The target is a T9SS type A sorting domain-containing protein from a candidate division TA06 bacterium.

Target sequence, possibly a single domain: MGQNAPNPFKQLTTINYQLPQAGQVSLKIYNIAGQAVRTLVDEDKKVGSYEVVWDGKDESGQAVATGVYLYQIKAGKQGDIKKMIMLK

Starting antibody Fv, numbered sequentially along its heavy (H:) and light (L:) chains: VH: QVQLQQSGAELVRPGTSVKISCKASGYPLGRLLIGWVKQRPGHGLEWIGDIMALLGYINYNEKFKGKATLTADTSSSTAYMQLSSLTSEDSAVYFCATDYGGTTYWGQGTTLTVSS VL: DIQMTQSSSSFSVSLGDRTTITCKASEDVYGLLAWFQQKPGNAPRLLISGGFKLGTGVPSRFSGSGSGKDYTLSITSLQTEDVATYYCQQVASDTVTFGGGTKLEIK

Folding the sequences together gives this model.
Amino acid sequence: MGQNAPNPFKQLTTINYQLPQAGQVSLKIYNIAGQAVRTLVDEDKKVGSYEVVWDGKDESGQAVATGVYLYQIKAGKQGDIKKMIMLK
Amino acid sequence: QVQLQQSGAELVRPGTSVKISCKASGYPLGRLLIGWVKQRPGHGLEWIGDIMALLGYINYNEKFKGKATLTADTSSSTAYMQLSSLTSEDSAVYFCATDYGGTTYWGQGTTLTVSS
Amino acid sequence: DIQMTQSSSSFSVSLGDRTTITCKASEDVYGLLAWFQQKPGNAPRLLISGGFKLGTGVPSRFSGSGSGKDYTLSITSLQTEDVATYYCQQVASDTVTFGGGTKLEIK
Repeated sequence: MGQNAPNPFKQLTTINYQLPQAGQVSLKIYNIAGQAVRTLVDEDKKVGSYEVVWDGKDESGQAVATGVYLYQIKAGKQGDIKKMIMLK
Repeated sequence: QVQLQQSGAELVRPGTSVKISCKASGYPLGRLLIGWVKQRPGHGLEWIGDIMALLGYINYNEKFKGKATLTADTSSSTAYMQLSSLTSEDSAVYFCATDYGGTTYWGQGTTLTVSS
Repeated sequence: DIQMTQSSSSFSVSLGDRTTITCKASEDVYGLLAWFQQKPGNAPRLLISGGFKLGTGVPSRFSGSGSGKDYTLSITSLQTEDVATYYCQQVASDTVTFGGGTKLEIK
């Protein structure tokens, strides 16, 4: 999974990941209090390269606060986690 | 409210290792992003790294890779920092800290003295 | 890494005066800069969080301002309890960094 771009971001950021084997993918955004604020991917996917966009909004559609966020991908036995910076 | 309680002062010899603890209360440790900070006289504050155990997130300042190892035990609500291959340069006060609820909570500090 | 420079390592101020402490970043930190107060023998205390928000329980005589690379902490009506060392901190990158500190003394 690549670093989100742009980072920092104000409106939209893109996360790229590759899935070398078909399977369940979970990609979630967390705040620094360990609370999930958004699930971007939670589904079965085929082998391939994927691009997912985050608009800086939580599950209720409200813009999240400016600050540090963590994004975590889980795909089968593989996982990755990175830090991103949201600007208002 | 969150409280962070650190282990007591350490006096150790060069070339050894030490493990400093930071016990959290008031919020689940694994959900806190626990940072570690070094303070030497004349060197100010240096960020060592941070850990959020829930997500398996650990990030180190490149300067401290190989020197510091961050771990956490959520069952005891305790974060740990191990410092290896100690030298006199490692003599400092070490703090754990976390941002929560619009403020920063700090441990009381752990003084490490490495006798040369 | 983003370097944080506090140009004054120390200076003296009279009680009741207004003073400012400056912090310069080597790159834009987008207002994601905090100010901490530390007295000898104590842990640092948050004064101003990112976005220039006053920390919980912090007197309103403290305020932060700035943009881009240039930031200031303002202390109005200086009190004796304000004698301390002040640090800026940026959290806009993967590596958190602090300024070198500015020690505030009373004349």

Every structure and binding outcome here is a prediction, with no measurement behind it.

## Variant 1

If the binder is given H:p.Tyr57Ile, it is predicted to bind the target much worse. In the starting design, H:Tyr57 of CDR-H2 lies against Leu70 and Ile81 on the target's strands. With isoleucine, the model cannot place the antibody reliably. Hydrophobicity alone seems insufficient here, and the patch may need the reach and flat face of a ring.

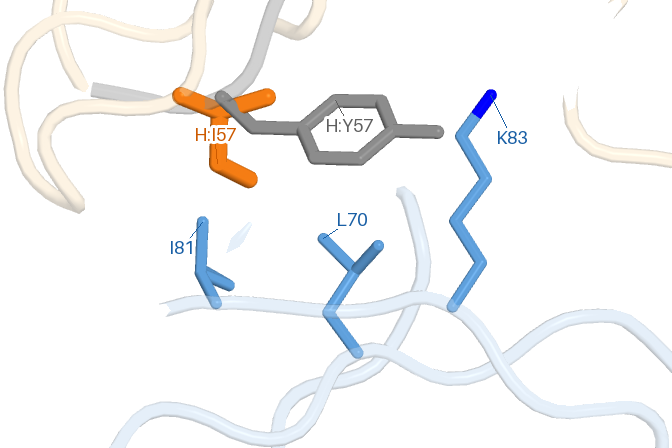
H:p.Tyr57Ile near target Leu70, Ile81 and Lys83, with the old side chain gray, the new one orange and target residues blue. In every panel, a dashed line is a polar contact in that particular model; the discussion ignores those that don't recur across predictions.

## Variant 2

H:p.Leu32Pro against the current lead is a tie in predicted binding. H:Leu32 in CDR-H1 has no lasting contact with the target, and proline only grazes target Ile32 and Ala33. H:Leu33 gains a backbone hydrogen bond with target Ile32, and H:Asp99 packs against the same residue. These additions bring no evident benefit, and the substitution is not kept.

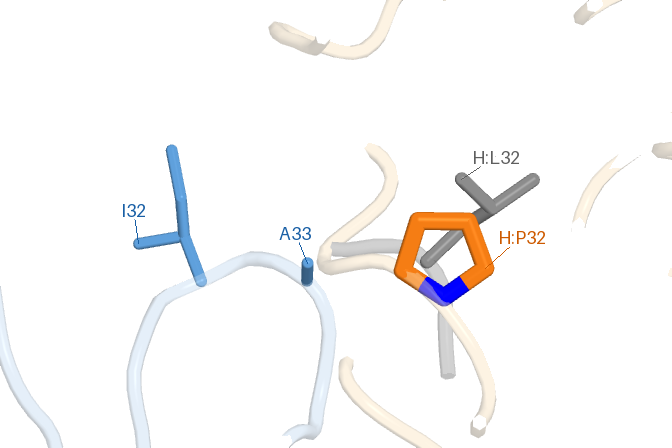
H:p.Leu32Pro beside target Ile32 and Ala33.

## Variant 3

Per the model, H:p.Gly56Arg + L:p.Asp94Glu probably impairs recognition of the target. H:Arg56 skims target Ile81, just as glycine does. In CDR-L3, the longer L:Glu94 turns a marginal contact with target Lys83 into packing and a backbone hydrogen bond, so the contacts do not explain the decline. Losing glycine's backbone freedom could strain CDR-H2, but neither substitution is tested alone.

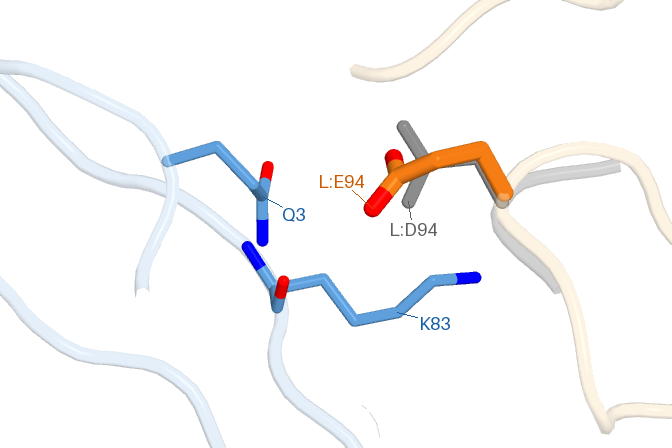
L:p.Asp94Glu with target Gln3 and Lys83.

## Variant 4

With H:p.Tyr57Pro + L:p.Tyr30Glu applied, predicted binding is much reduced. Two rings go at once: H:Tyr57 from target Leu70 and Ile81, and L:Tyr30 of CDR-L1 from target Pro8 and Leu87. No dependable complex emerges. Proline constrains the backbone and glutamate brings charge to a nonpolar patch, so either could be responsible.

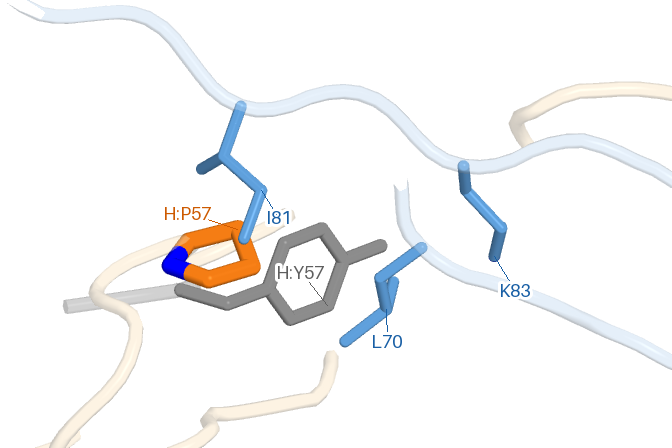
H:p.Tyr57Pro near target Leu70, Ile81 and Lys83.

## Variant 5

Given L:p.Tyr30Lys, the binder is expected to bind far more weakly. The packing of L:Tyr30 against target Pro8 and Leu87 gives way to an uncertain binding position. This substitution stands alone, so it shows that the site matters in its own right. Aromatic rings stack well on proline, and a flexible, charged chain is probably a poor replacement.

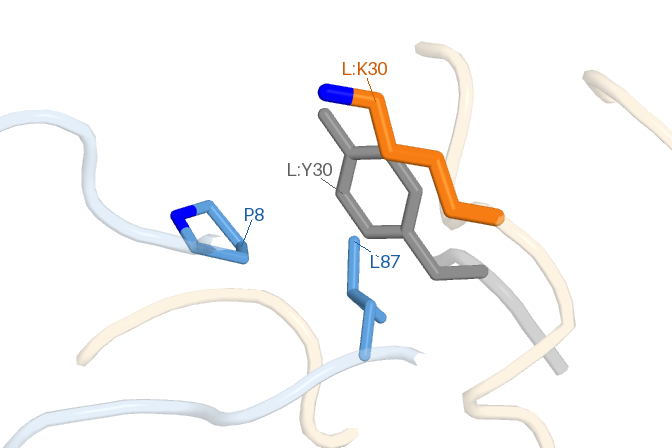
L:p.Tyr30Lys by target Pro8 and Leu87.

## Variant 6

Comparing H:p.Leu33Met + L:p.Leu32His with the current lead, the predicted advantage goes to the lead. H:Leu33 rests on target Ile32, while L:Leu32 brushes target Thr66, Gly67, Ile85 and Leu87. The variant has no well-defined placement. Methionine's extra flexibility or histidine's polarity might disturb these largely nonpolar contacts, though their effects cannot be separated.

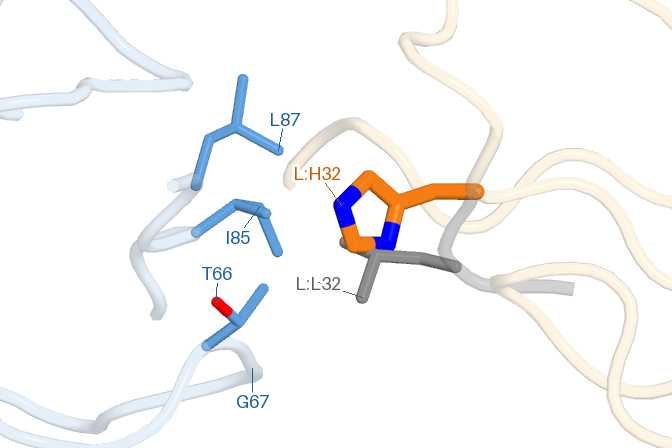
L:p.Leu32His near target Thr66, Gly67, Ile85 and Leu87.

## Variant 7

Per the model, H:p.Leu33Ile probably impairs recognition severely. Leucine packs against target Ile32, whereas its isomer leaves the docking unresolved. Size and hydrophobicity are essentially unchanged, which points to shape. Branching next to the backbone may crowd CDR-H1 or shorten the reach toward the target's loop.

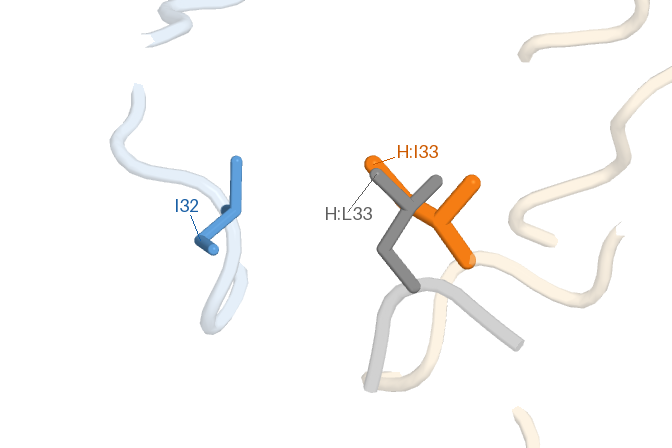
H:p.Leu33Ile next to target Ile32.

## Variant 8

With H:p.Leu55Met applied, modelled binding drops sharply. H:Leu55 in CDR-H2 nestles among target Tyr30, Leu70 and Ile81, and its backbone hydrogen-bonds to target Gln72. Methionine yields no trustworthy model of the complex. This site seems to prefer a compact, branched side chain to a longer, more mobile one.

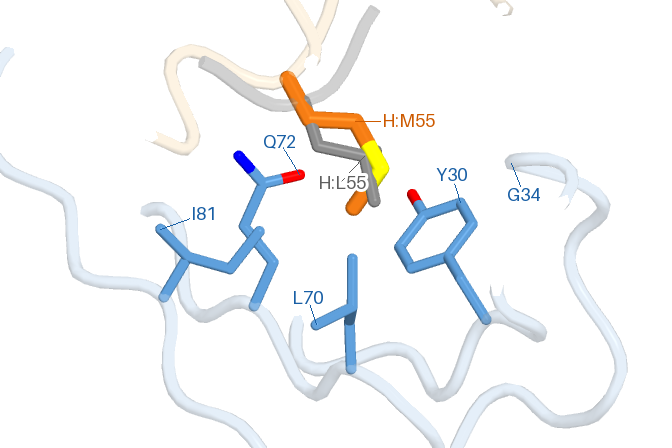
H:p.Leu55Met among target Tyr30, Gly34, Leu70, Gln72 and Ile81.

## Variant 9

If the binder carries H:p.Arg31Tyr, it is predicted to bind much worse. H:Arg31 in CDR-H1 hydrogen-bonds to the backbone of target Gly34 through both its own backbone and its side chain. With tyrosine, the antibody's position becomes doubtful. A bulky ring may not fit beside this target loop as a slender, positively charged chain does.

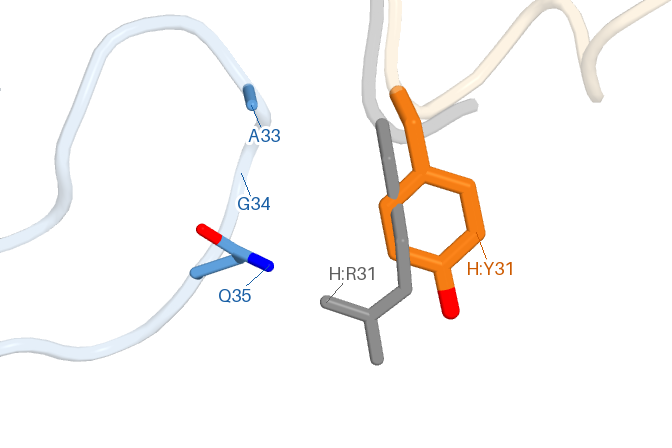
H:p.Arg31Tyr beside target Ala33, Gly34 and Gln35.

## Variant 10

For H:p.Arg31Lys + H:p.Leu55Ile versus the current lead, predicted binding favors the variant. H:Lys31 keeps the backbone bond with target Gly34 and trades arginine's side-chain bond for packing, so that second bond appears dispensable. H:Ile55 retains leucine's contacts with target Tyr30, Leu70, Ile81 and Gln72, and now also packs against Gln72. H:Tyr100 in CDR-H3 settles onto target Ala33.

Both substitutions preserve the chemistry and plausibly refine the fit, though neither can take the credit alone. The pair is carried forward as the current lead.

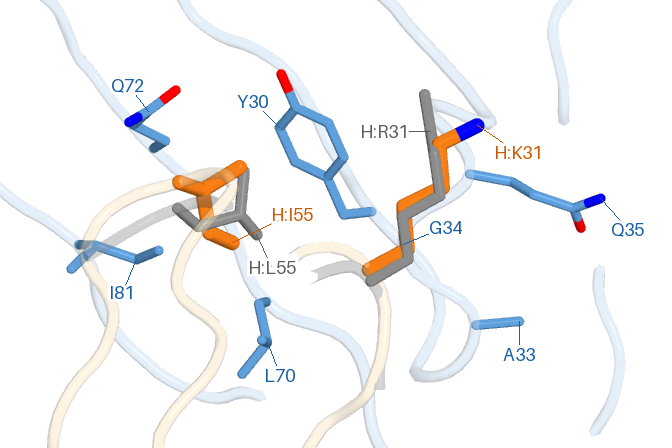
H:p.Leu55Ile + H:p.Arg31Lys with target Tyr30, Gly34, Leu70, Gln72 and Ile81.

## Variant 11

Per the model, H:p.Tyr27His + L:p.Tyr30Thr probably does major harm to recognition. H:Tyr27 in CDR-H1 packs against target Ala33 and hydrogen-bonds to its backbone, while L:Tyr30 covers target Pro8 and Leu87. The variant finds no convincing binding mode. Histidine may be too short for the bond and threonine too small for the patch, but either loss could account for the result.

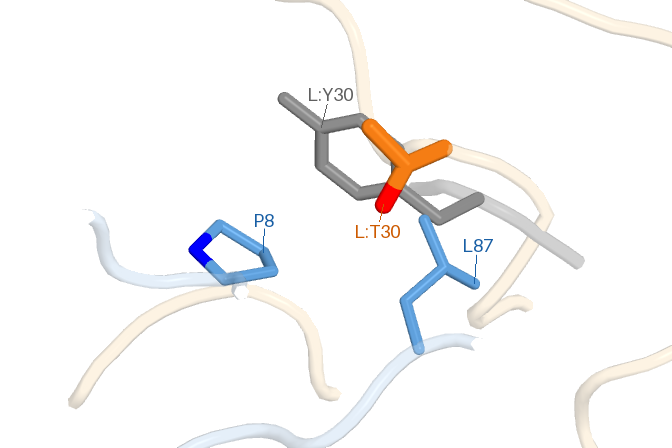
L:p.Tyr30Thr by target Pro8 and Leu87.

## Variant 12

With H:p.Lys31Pro + H:p.Met52Phe applied, binding is expected to be far weaker. In the current lead, H:Lys31 holds target Gly34, and H:Met52 of CDR-H2 fits against target Ile32, Gly34 and Leu70. The new complex cannot be modelled with confidence. Proline may bend the backbone away from its hydrogen bond, and a rigid phenyl ring may clash where methionine adapts. Their separate costs are unknown.

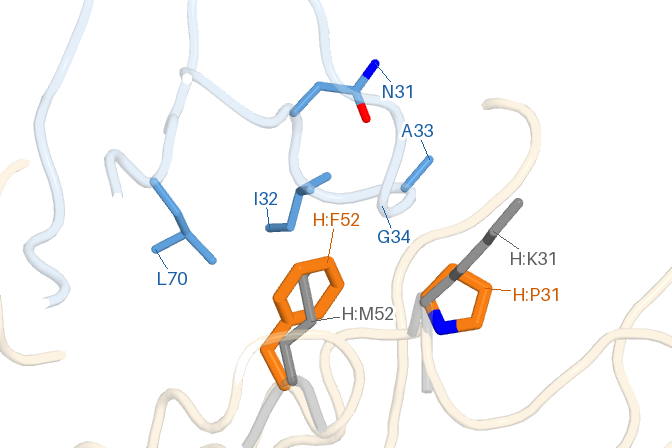
H:p.Met52Phe + H:p.Lys31Pro around target Ile32, Gly34 and Leu70.

## Variant 13

Given L:p.Gly31Asn + L:p.Ala92Thr, the binder is predicted to bind better. L:Asn31, like glycine, makes no persistent target contact, and L:Thr92 meets target Ile85 as lightly as alanine does. The difference appears nearby: L:Val91 now packs against target Val68 and forms a backbone hydrogen bond to target Lys83, while L:Asp94 loses the one it makes in the preceding lead.

The pair may act indirectly, reseating CDR-L3 along the target's strands. Both substitutions join the current lead.

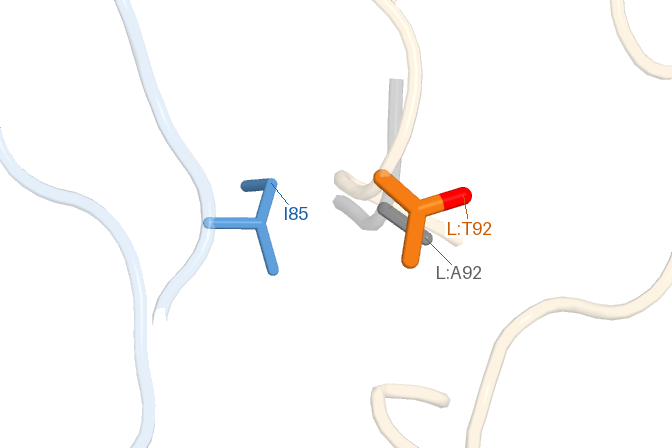
L:p.Ala92Thr next to target Ile85.

## Variant 14

Between H:p.Tyr57Asp + H:p.Tyr100Phe and the current lead, the lead has a large predicted advantage. H:Tyr57 otherwise covers target Leu70 and Ile81, and H:Tyr100 lies on target Ala33. No reliable arrangement is found for the variant. A short, charged aspartate suits that hydrophobic patch poorly, in keeping with the earlier losses at H:Tyr57. The effect of removing the H:Tyr100 hydroxyl remains open.

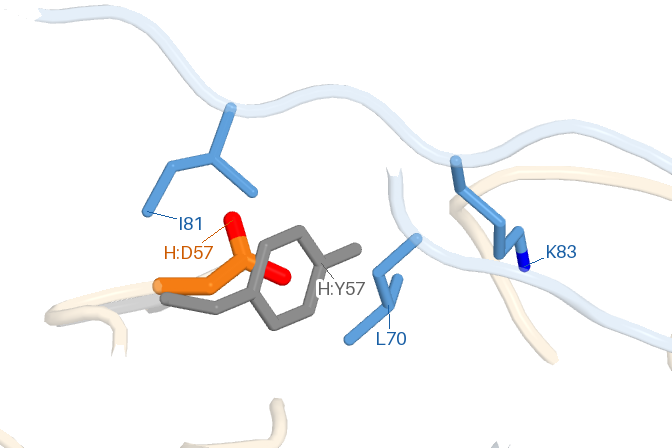
H:p.Tyr57Asp, laid onto the earlier design's pose, near target Leu70, Ile81 and Lys83.

## Variant 15

Per the model, L:p.Ser93Gly probably enhances recognition of the target. Serine and glycine make the same backbone hydrogen bond to target Lys83, so the contacts offer no explanation. Glycine may let CDR-L3 hold that bond with less strain. The substitution is added to the current lead.

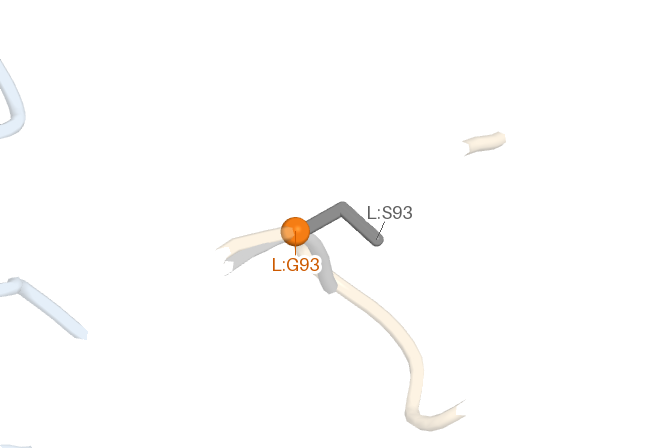
L:p.Ser93Gly, with no target residue close enough to be drawn.

## Variant 16

With H:p.Ile55Leu + L:p.Thr92Ala applied, computed binding is greatly reduced. Both positions return to their starting residues. H:Leu55 keeps its hydrogen bond to target Gln72 but no longer packs against it. L:Ala92 still grazes target Ile85 but loses threonine's light touch on target Pro8. L:Leu32 gains packing on target Ile85, while L:Val91 loses its backbone bond to target Lys83.

Contacts gained in variants 10 and 13 thus disappear. This supports keeping H:Ile55 and L:Thr92 together, without showing which matters more.

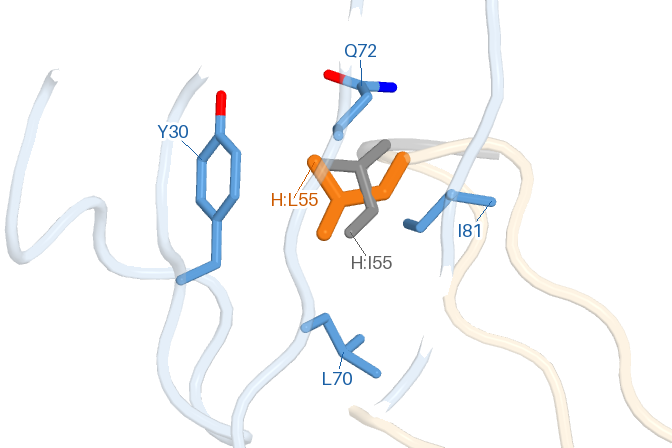
H:p.Ile55Leu among target Tyr30, Leu70, Gln72 and Ile81.

## Variant 17

If the binder is given L:p.Phe52Asn, it is expected to bind about as before. Neither residue at this CDR-L2 position stays in contact with the target, which probably explains why so large a chemical change is tolerated. L:Leu32 picks up packing on target Ile85 to no apparent advantage, and the current lead is unchanged.

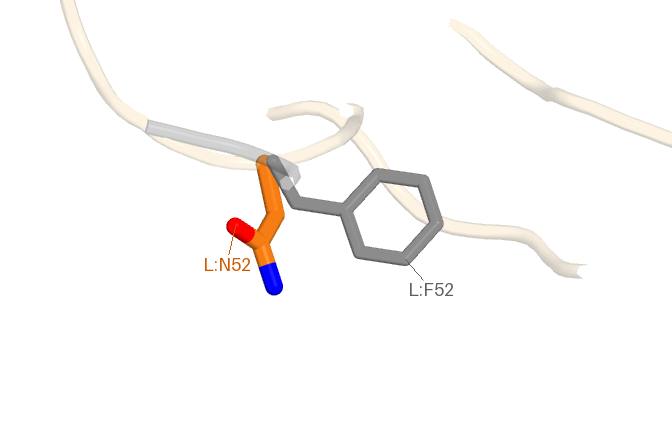
L:p.Phe52Asn, with no target residue near enough to be shown.

## Variant 18

H:p.Gly56Phe + L:p.Asp94Tyr versus the current lead gives the lead a wide advantage in predicted binding. H:Phe56 makes only the glancing contact with target Ile81 that glycine does. L:Tyr94 packs against target Gln3 but gives up aspartate's faint contact with target Lys83. These small shifts hardly explain the drop. As in variant 3, loss of the CDR-H2 glycine is a suspect, as is loss of the acid near Lys83, but neither is isolated.

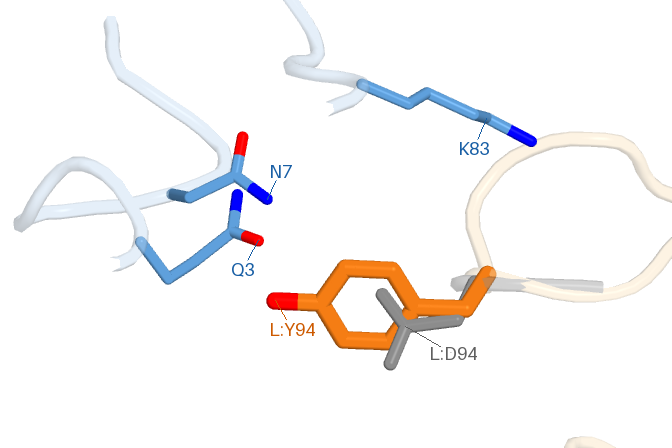
L:p.Asp94Tyr with target Gln3, Asn7 and Lys83.

## The resulting design

The best design is variant 15, which carries H:p.Arg31Lys + H:p.Leu55Ile + L:p.Gly31Asn + L:p.Ala92Thr + L:p.Ser93Gly. It is predicted to bind far better than the starting antibody, and its interface is modelled with confidence.

Final sequence: VH: QVQLQQSGAELVRPGTSVKISCKASGYPLGKLLIGWVKQRPGHGLEWIGDIMALIGYINYNEKFKGKATLTADTSSSTAYMQLSSLTSEDSAVYFCATDYGGTTYWGQGTTLTVSS VL: DIQMTQSSSSFSVSLGDRTTITCKASEDVYNLLAWFQQKPGNAPRLLISGGFKLGTGVPSRFSGSGSGKDYTLSITSLQTEDVATYYCQQVTGDTVTFGGGTKLEIK

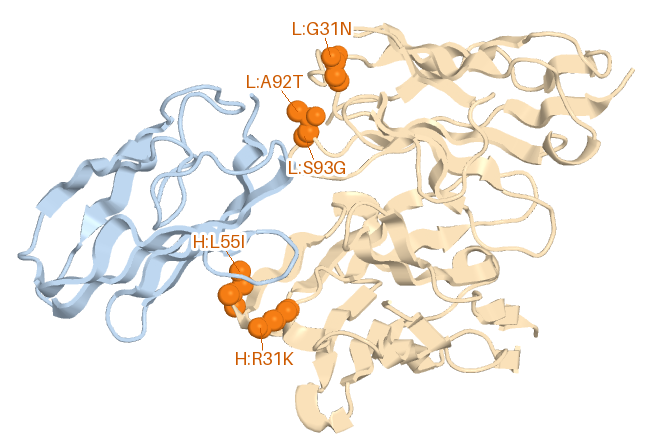
The whole final complex, with the target pale blue, the binder pale orange and side chains that differ from the start as orange spheres.

## What this target wants

On the target's strands, the predictions favor close hydrophobic cover of Tyr30, Leu70 and Ile81. A compact, branched H:Ile55 and an aromatic H:Tyr57 provide it, with the H:Ile55 backbone bonded to target Gln72. A flexible H:Met52 bridges from this patch to the target's Ile32–Gly34 loop.

At that loop, they favor backbone hydrogen bonds from H:Tyr27 and a slender, basic H:Lys31, supported by packing from H:Leu54 and H:Tyr100. H:Leu33 is best left as it is, although it is not among the main final contacts.

On the light chain, they favor an aromatic L:Tyr30 over target Pro8 and Leu87, with nonpolar L:Leu32 alongside and L:Val91 against target Val68. The backbones of L:Val91 and L:Gly93 hold target Lys83, an arrangement that L:Asn31 and L:Thr92 may support.

The predictions argue against removing the rings at H:Tyr57 or L:Tyr30, against tyrosine in place of H:Lys31, and against methionine in place of H:Ile55. Replacing H:Gly56 and L:Asp94 together is also disfavored, and an added contact does not by itself signal a gain. The modelled improvements come from modest substitutions that preserve the hydrophobic anchors and the backbone bonds around them.